The target was a UspA domain protein from Halobacteria, or possibly one domain of it: MVEYETILIPTDGSHSAERGIEHGLGIARDNEAAVHFVRIIDEARHGTTPALSNYELALEELEAEANSDLRELAERAETHDVDAETYFHRGFPHEEIVEYAESIDADVIVMGKHGSGGSETPHVGSVADRVLRTAECPVFTV

The starting binder was a nanobody: QVQLQESGGGLVQAGGSLRLSCAASGNKFKHLNIGWYRQAPGKEREFVAAIYVIDKTKYADSVKGRFTISRDNAKNTVYLQMNSLKPEDTAVYYCASNNGVYWGQGTQVTVSS

Here is the predicted structure of the unmutated complex.
């Protein structure tokens, strides 16, 4: 029997990610589990700009946004008596998500099936698909 | 609940070094992302450094190259090694969970010129 003690909730700040947050917090509250909110700044998605200074400034702005969004999520979790941690990093989203899940011994990853790319199709987004294929723990896509 | 306790502060001359310790109680230490913050008299609290459970680290620009954060899971402790100290590093140093929810009581660091 699997006991949920640690839940990883990757988020990119999108509407699709909100479904993952809602479901993940619900599972955490029902199981008295801890939550880790993770935001990965996708360096490849933002490109390798010709000017290094423009590239770094763009990433720094995304990091500031990620930190602010994650702080709000942690506060939201606390209002529901859910212990939460936050993390953001630059990297490839699926690799960083899976690596982080392993490092915290996550019991489940709960994520939205679409990313910030705004897909309106019923298909799973590329990050979620790659996480599903490579994660060693259960993945819950919503 | 997590309790955090700082130690290792003190008086040191400019150019000197100190190592701060942040001991965490509770069975969730290995799941905590821990940061160091500091507050000088009359100033707002500012971020110094953080270490994540996956041993990735982040530093404020003002301390990069001089400070090193590390984690010892066997001792449930996070360390801040502070080298090449300057008078402007004088502050109360706090360890905290990275989300700002759990805070230690603080330890004073004073760097004399």
């Amino acid at each position: 029997m699997v006991e949920y003690e640690t839940i990883l909730i990757p988020t990119d700040g999108s509407h699709s990610a909100e479904r993952g947050i809602e479901h993940g917090l619900g599972i955490a509250r029902d199981n008295e589990a801890a939550v880790h909110f993770v935001r990965i700044i996708d360096e490849a998605r933002h490109g390798t700009t010709p000017a290094l200074s423009n590239y770094e400034l763009a990433l720094e702005e995304l990091e500031a946004e990620a930190n602010s969004d994650l702080r709000e999520l942690a506060e939201r979790a606390e209002t529901h008596d859910v212990d939460a941690e936050t993390y953001f990093h630059r990297g490839f989203p699926h690799e960083e998500i899976v690596e982080y899940a392993e490092s915290i011994d996550a019991d489940v990853i709960v994520m939205g099936k679409h990313g910030s790319g705004g897909s309106e199709t019923p298909h799973v987004g590329s990050v979620a698909d790659r996480v599903l294929r490579t994660a060693e723990c259960p993945v819950f896509t919503v | 609940q997590v309790q955090l306790q700082e130690s290792g502060g003190g008086l040191v001359q400019a150019g000197g070094s100190l190592r701060l310790s942040c001991a965490a109680s509770g069975n969730k230490f290995k799941h905590l992302n821990i940061g160091w913050y500091r507050q000088a008299p009359g100033k707002e609290r500012e971020f110094v450094a953080a270490i994540y459970v996956i041993d990735k680290t982040k530093y404020a620009d003002s301390v990069k190259g001089r400070f090193t954060i590390s984690r010892d899971n066997a001792k449930n402790t996070v360390y801040l090694q502070m080298n090449s100290l300057k008078p402007e590093d004088t502050a109360v140093y706090y360890c905290a969970s990275n989300n700002g929810v759990y805070w230690g009581q603080g330890t004073q660091v004073t760097v004399s010129s």

The site lay on target strands that included A34 to H36 and A84 to H89, flanked by a helix running through R71 to E78 and another through E96 to I104. It mixed many acidic side chains with aromatic and small nonpolar ones. Residues are numbered sequentially along each chain, without an antibody numbering scheme. All structures and effects on binding described here were computed, and none was tested by experiment. The starting nanobody, which served as the first running best, could not be placed reliably on the target.

Step 1 made the replacement Y52K in CDR2, and it was expected to hurt. A flat aromatic ring gave way to a flexible, positively charged chain. Neither version had a dependable position on the target, so contacts could not explain the result.

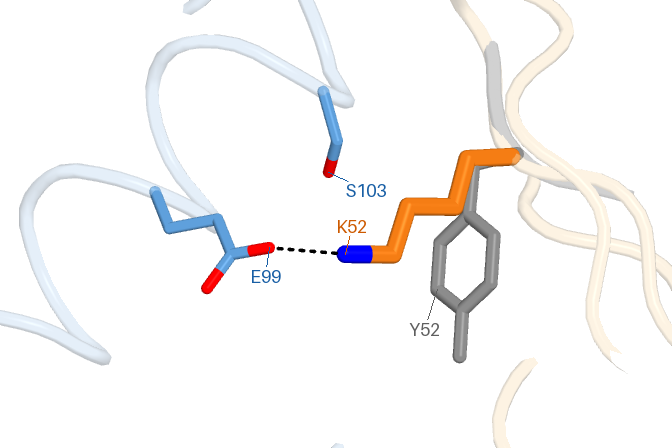
Y52K near target E99 and S103, with the old binder laid onto the new pose, the old side chain in gray, the new one in orange and target residues in blue. Only one of the repeated predictions is pictured each time, with dashes for its possible hydrogen bonds; the text counts only contacts that most of the models share.

In step 2, I54L in CDR2 was predicted to leave binding about the same. Leucine kept the size and nonpolar character of isoleucine while moving its branch point. The placement remained uncertain, and the replacement was not kept.

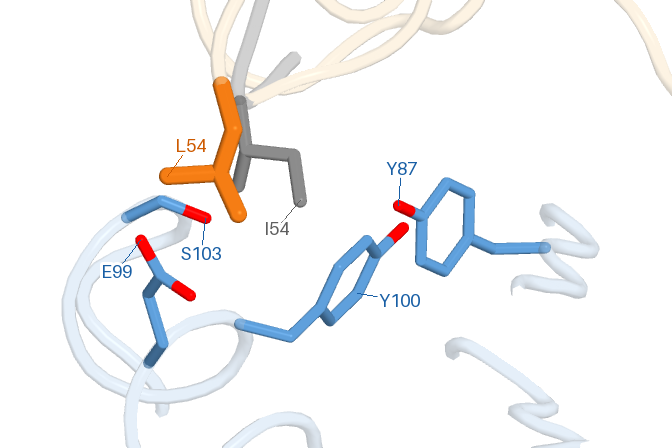
I54L with target Y87, E99, Y100 and S103.

Step 3 tried K58Y, also in CDR2, which the calculation disfavored. Giving up a positive charge may have been costly against so acidic a target, but there was no trustworthy model of the complex to support that reading.

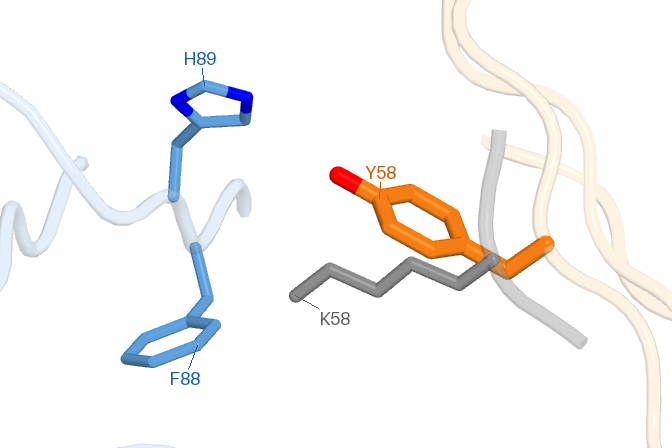
K58Y with target F88 and H89.

Step 4 moved to CDR3 with N99Y, which was predicted to diminish binding. A small amide became a bulky ring. The nanobody still found no settled position, leaving the cause unclear and the starting sequence in place.

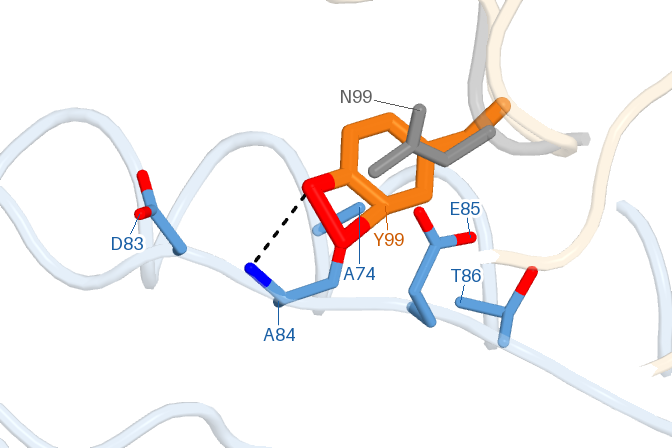
N99Y with target A74 and D83 to T86.

In step 5, V101I in CDR3 was expected to help, and it became the running best. The nanobody now adopted a credible pose, with its I101 resting against target A74. Isoleucine is one carbon larger than valine, and that extra reach plausibly let it cover the small nonpolar patch that alanine offers on a helix.

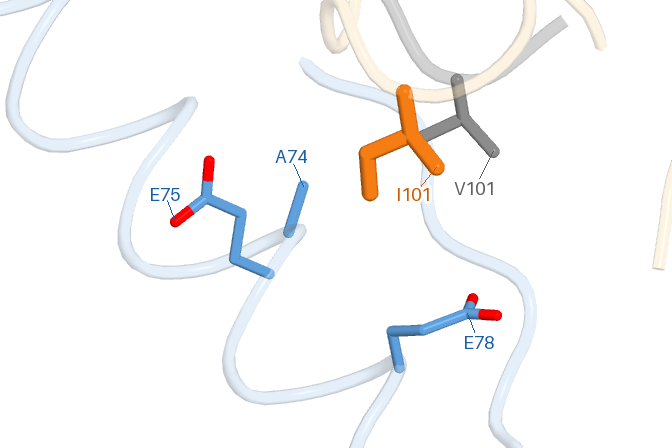
V101I with target A74, E75 and E78.

Step 6 changed the same position again with I101L, and the calculation was essentially indifferent. Leucine lay against target A74 as isoleucine had, although binder Y102 lost its hydrogen bond to target D83. Either shape seemed adequate at this size, and isoleucine stayed.

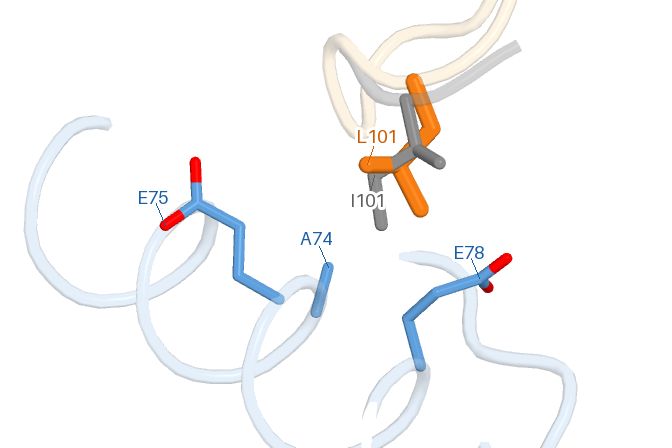
I101L with target A74, E75 and E78.

The replacement in step 7, Y102P in CDR3, was predicted to diminish binding sharply. The tyrosine had hydrogen bonded to target E78 and D83, and with proline the nanobody could no longer be placed reliably. Proline offers acidic side chains no hydrogen bond donor and also restricts the backbone, so either effect could have contributed.

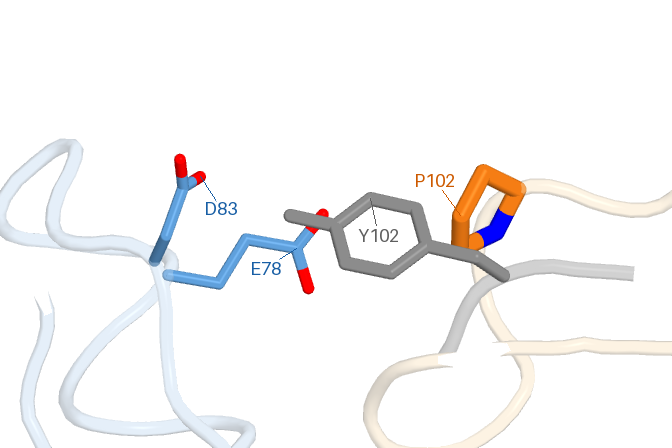
Y102P with target E78 and D83.

Step 8 combined N33D in CDR1 with I54V in CDR2, a pair strongly disfavored by the calculation. Binder N33 had lain against target E85, bonded to it through the backbone, and formed hydrogen bonds to target Y100 and the backbone of T86. Binder I54 had nestled against target Y87, E99, Y100 and S103. The variant had no dependable pose. An aspartate beside E85 would invite repulsion, but this step could not separate the two replacements.

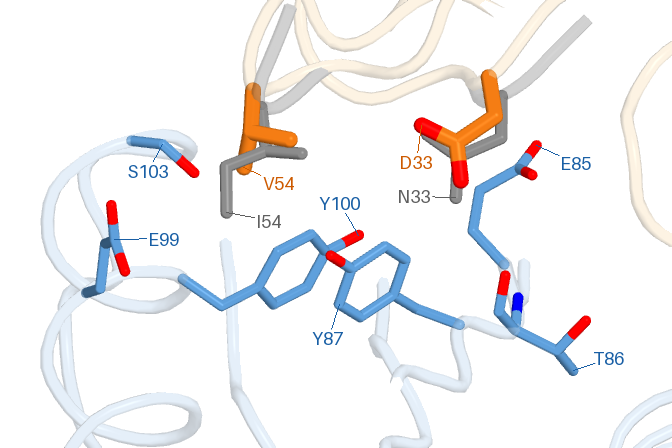
N33D and I54V with target E85, T86, Y87, E99, Y100 and S103.

Step 9 tested N98I in CDR3, which was expected to hurt badly. The asparagine had hydrogen bonded to both the side chain and the backbone of target T86, and made a backbone hydrogen bond with R71. With isoleucine, the placement became unreliable. An amide can both donate and accept hydrogen bonds along a strand, and a hydrocarbon probably left those target groups without a partner.

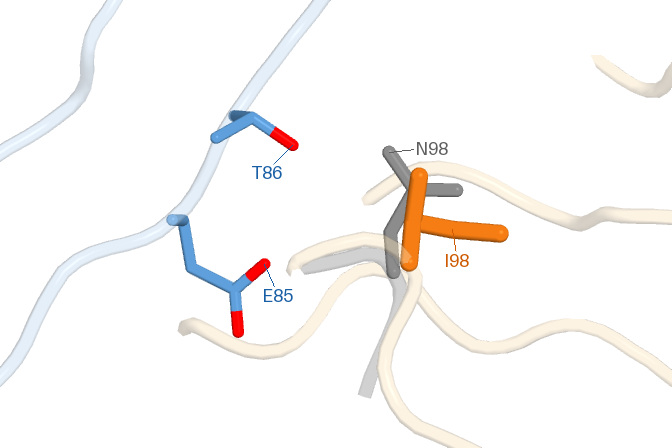
N98I with target E85 and T86.

In step 10, N99S was predicted to boost binding greatly, and it joined I101 in the running best. The asparagine had bonded to the backbone of target A84 and, through its own backbone, to E85. Serine instead made a backbone hydrogen bond with target R71, while binder N98 gained one with T86. In CDR1, K28 lost a salt bridge to target D83 and H31 lost a backbone bond to target H36. A smaller side chain may have let CDR3 sit more comfortably against the strand, though these exchanges did not obviously account for so large a gain.

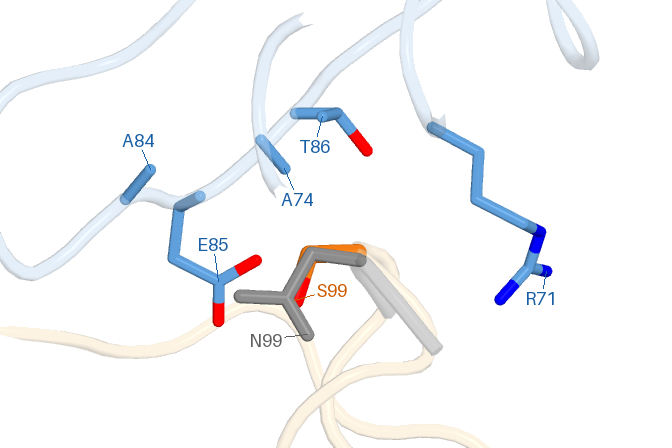
N99S with target R71, A74, A84, E85 and T86.

Step 11 introduced I101T, and the calculation disfavored it heavily. By now the isoleucine lay across target A74, E75 and E78, whereas threonine only grazed E78. Binder N98 lost its backbone bond to target T86, although K28 recovered its salt bridge to D83. Taken with valine and leucine, this suggested that position 101 needed enough nonpolar bulk to reach the helix.

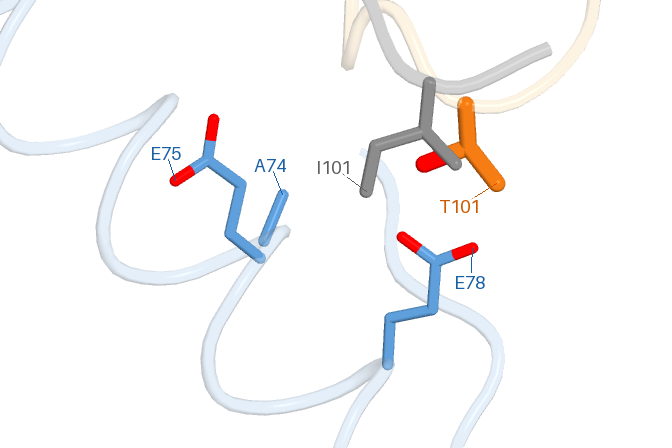
I101T with target A74, E75 and E78.

Step 12 paired K30S in CDR1 with Y52R in CDR2, and together they were expected to hurt a great deal. Binder K30 had only brushed target E5, while binder Y52 had leaned on target Y87. No reliable pose survived. Losing that contact between aromatic residues was a reasonable suspect, since Y52K had also fared poorly, but K30S was never tried alone.

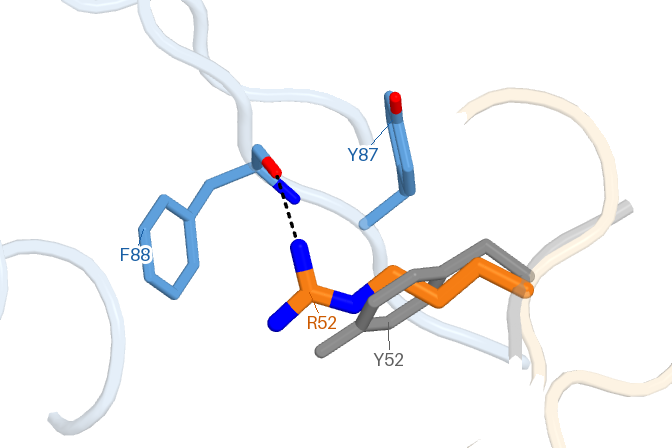
Y52R with target Y87 and F88.

In step 13, H31M in CDR1 and I54V in CDR2 were together favored by the calculation, and both entered the running best. The histidine had lightly touched target H36, S103 and I104, and methionine kept only faint contact with H36 and S103. Valine remained against target Y87 and Y100 but no longer leaned on S103.

The gains appeared elsewhere. Binder K28 settled against target E32, K30 formed a salt bridge with target D105, and N98 added a backbone bond to target E85, while Y102 lost its bond to target D83. The loops may have shifted into a better fit, but neither replacement could be credited alone. The tolerance of valine here did make N33D the likelier cause of the loss in step 8.

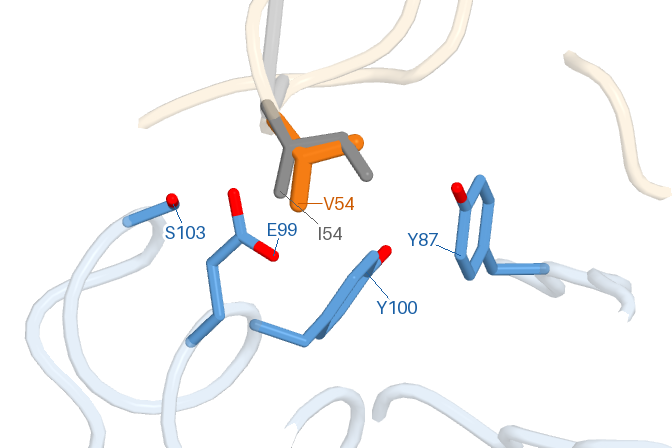
I54V with target Y87, E99, Y100 and S103.

Step 14 made the replacement L32P in CDR1, which was predicted to diminish binding. Leucine had rested on target E85, but proline scarcely reached it, and binder G100 lost its backbone bond to target R71. A glutamate has a nonpolar stem beneath its charge, and leucine probably covered it better than the short, rigid proline could.

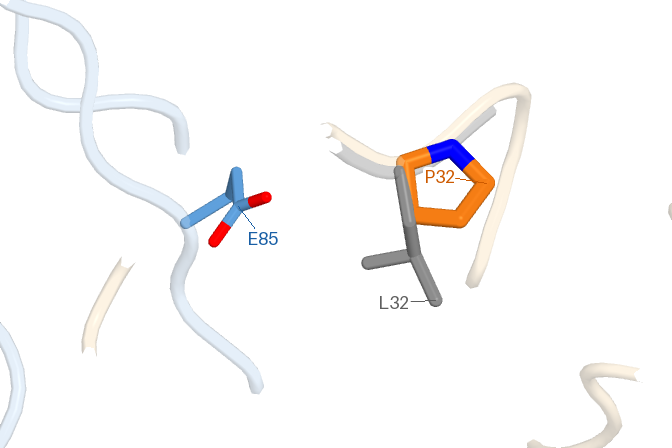
L32P with target E85.

S99F followed in step 15 and was expected to hurt severely. In the running best, the serine now made backbone hydrogen bonds with target E85 and T86. Phenylalanine exchanged these for one with R71 and pressed against target T86, Y87 and F88. Binder N98 gained contacts along target A84 to T86, but G100 lost its bond to R71 and I101 came away from E75 and E78. The ring apparently found room by displacing the loop, which would also fit the earlier result with tyrosine. New contacts did not make up for those it disturbed.

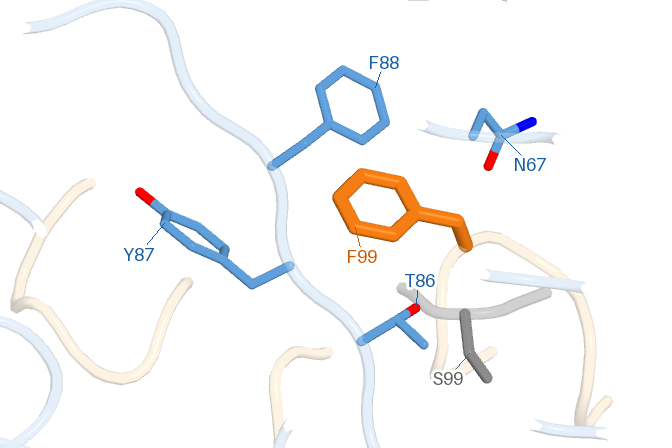
S99F with target N67, T86, Y87 and F88, with the old binder laid onto the new pose.

Step 16 combined K56S in CDR2 with N98R in CDR3, and the prediction was for greatly diminished binding. The lysine had formed a salt bridge with target E96 while lying against and hydrogen bonding to H89, whereas serine merely skimmed Y87. Arginine replaced the asparagine's bonds to target E85 and T86 with backbone bonds to R71 and T86, and brought its positive charge close to that of R71.

Binder K28, K30 and G100 also lost contacts, although S99 came to rest on target E85 and Y102 regained its bond to D83. Both the missing salt bridge and the charge repulsion were plausible causes, and their shares could not be separated.

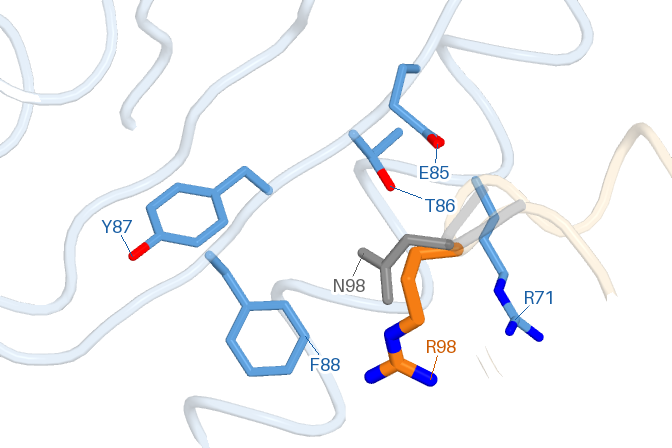
N98R with target R71 and E85 to F88.

In step 17, Y102S was disfavored by the calculation. The tyrosine had lain against target E78 and hydrogen bonded to it and to the backbone of A84, while serine made no lasting contact. Binder Q1 moved against E78, but N98 and G100 lost their backbone bonds to target E85 and R71. Serine and proline together suggested that this position needed the ring's reach and surface, since a hydroxyl alone did not suffice.

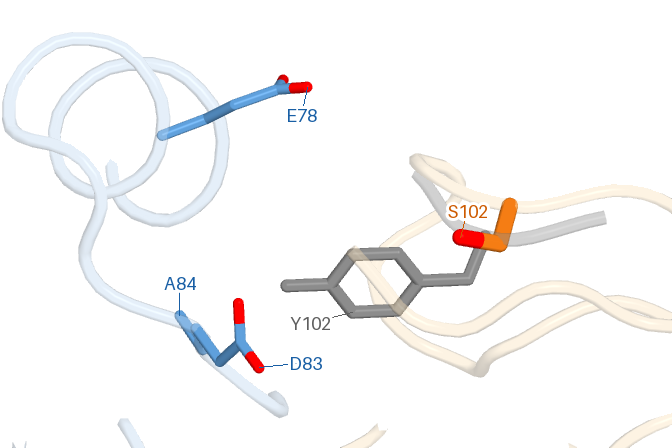
Y102S with target E78, D83 and A84.

Step 18 brought together N33K in CDR1 and G100R in CDR3, which were expected to hurt substantially. Binder N33 had linked target E85, T86 and Y100, and binder G100 had made a backbone bond with target R71. The variant could not be placed with confidence. Lysine may have been too long to reproduce the amide's bonds, and arginine may have crowded or repelled R71, but neither was tested alone.

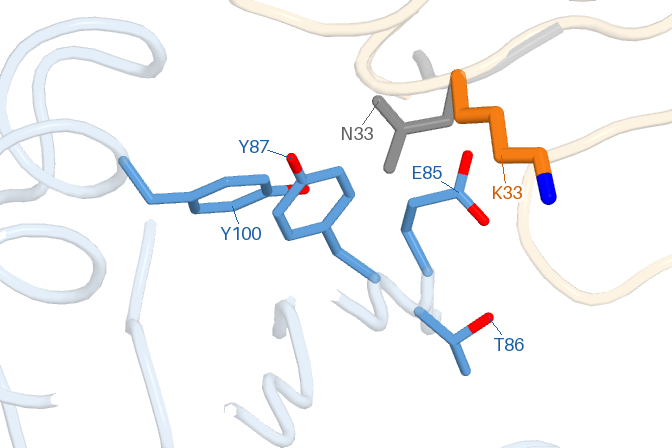
N33K with target E85, T86, Y87 and Y100, with the variant laid onto the earlier design's pose.

The best design overall was the one reached in step 13, carrying H31M, I54V, N99S and V101I. It had a confidently modeled interface and was predicted to bind far better than the starting nanobody: QVQLQESGGGLVQAGGSLRLSCAASGNKFKMLNIGWYRQAPGKEREFVAAIYVVDKTKYADSVKGRFTISRDNAKNTVYLQMNSLKPEDTAVYYCASNSGIYWGQGTQVTVSS

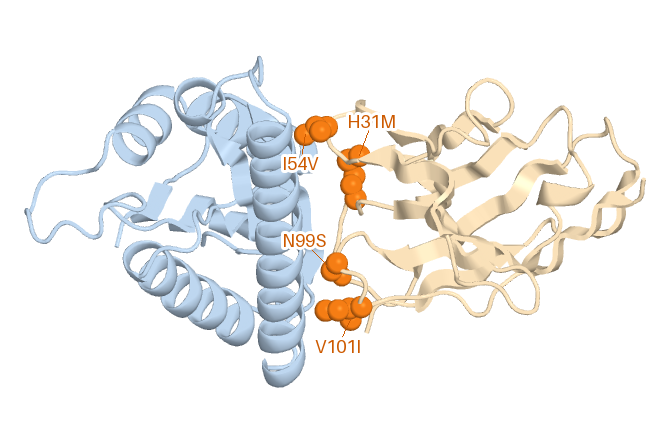
The final complex, with the target in pale blue, the binder in pale orange and the side chains that differ from the start as orange spheres.

The predictions favored a binder that met the target strand around E85 and T86 with compact polar residues, namely asparagine at binder positions 33 and 98 and serine at 99, beside glycine at 100. On one flank, they favored isoleucine or leucine at 101 against the target's A74 helix, and tyrosine at 102 reaching E78. On the other, binder Y52, V53 and V54 covered target Y87, Y100 and I104. Binder L32 lay on target E85, and F29, which was never varied, spanned target A34, H36 and D83 to E85.

Lysines at binder positions 30 and 56 paired with target D105 and E96, but adding positive charge was no general remedy for this acidic surface. The calculations argued against aromatic bulk at binder position 99, a nonpolar residue at 98, shorter side chains at 101 or 102, and proline at 32 or 102. They also disfavored lysine at 52 and, on the weaker evidence of paired replacements, charged residues at 33, 98 and 100.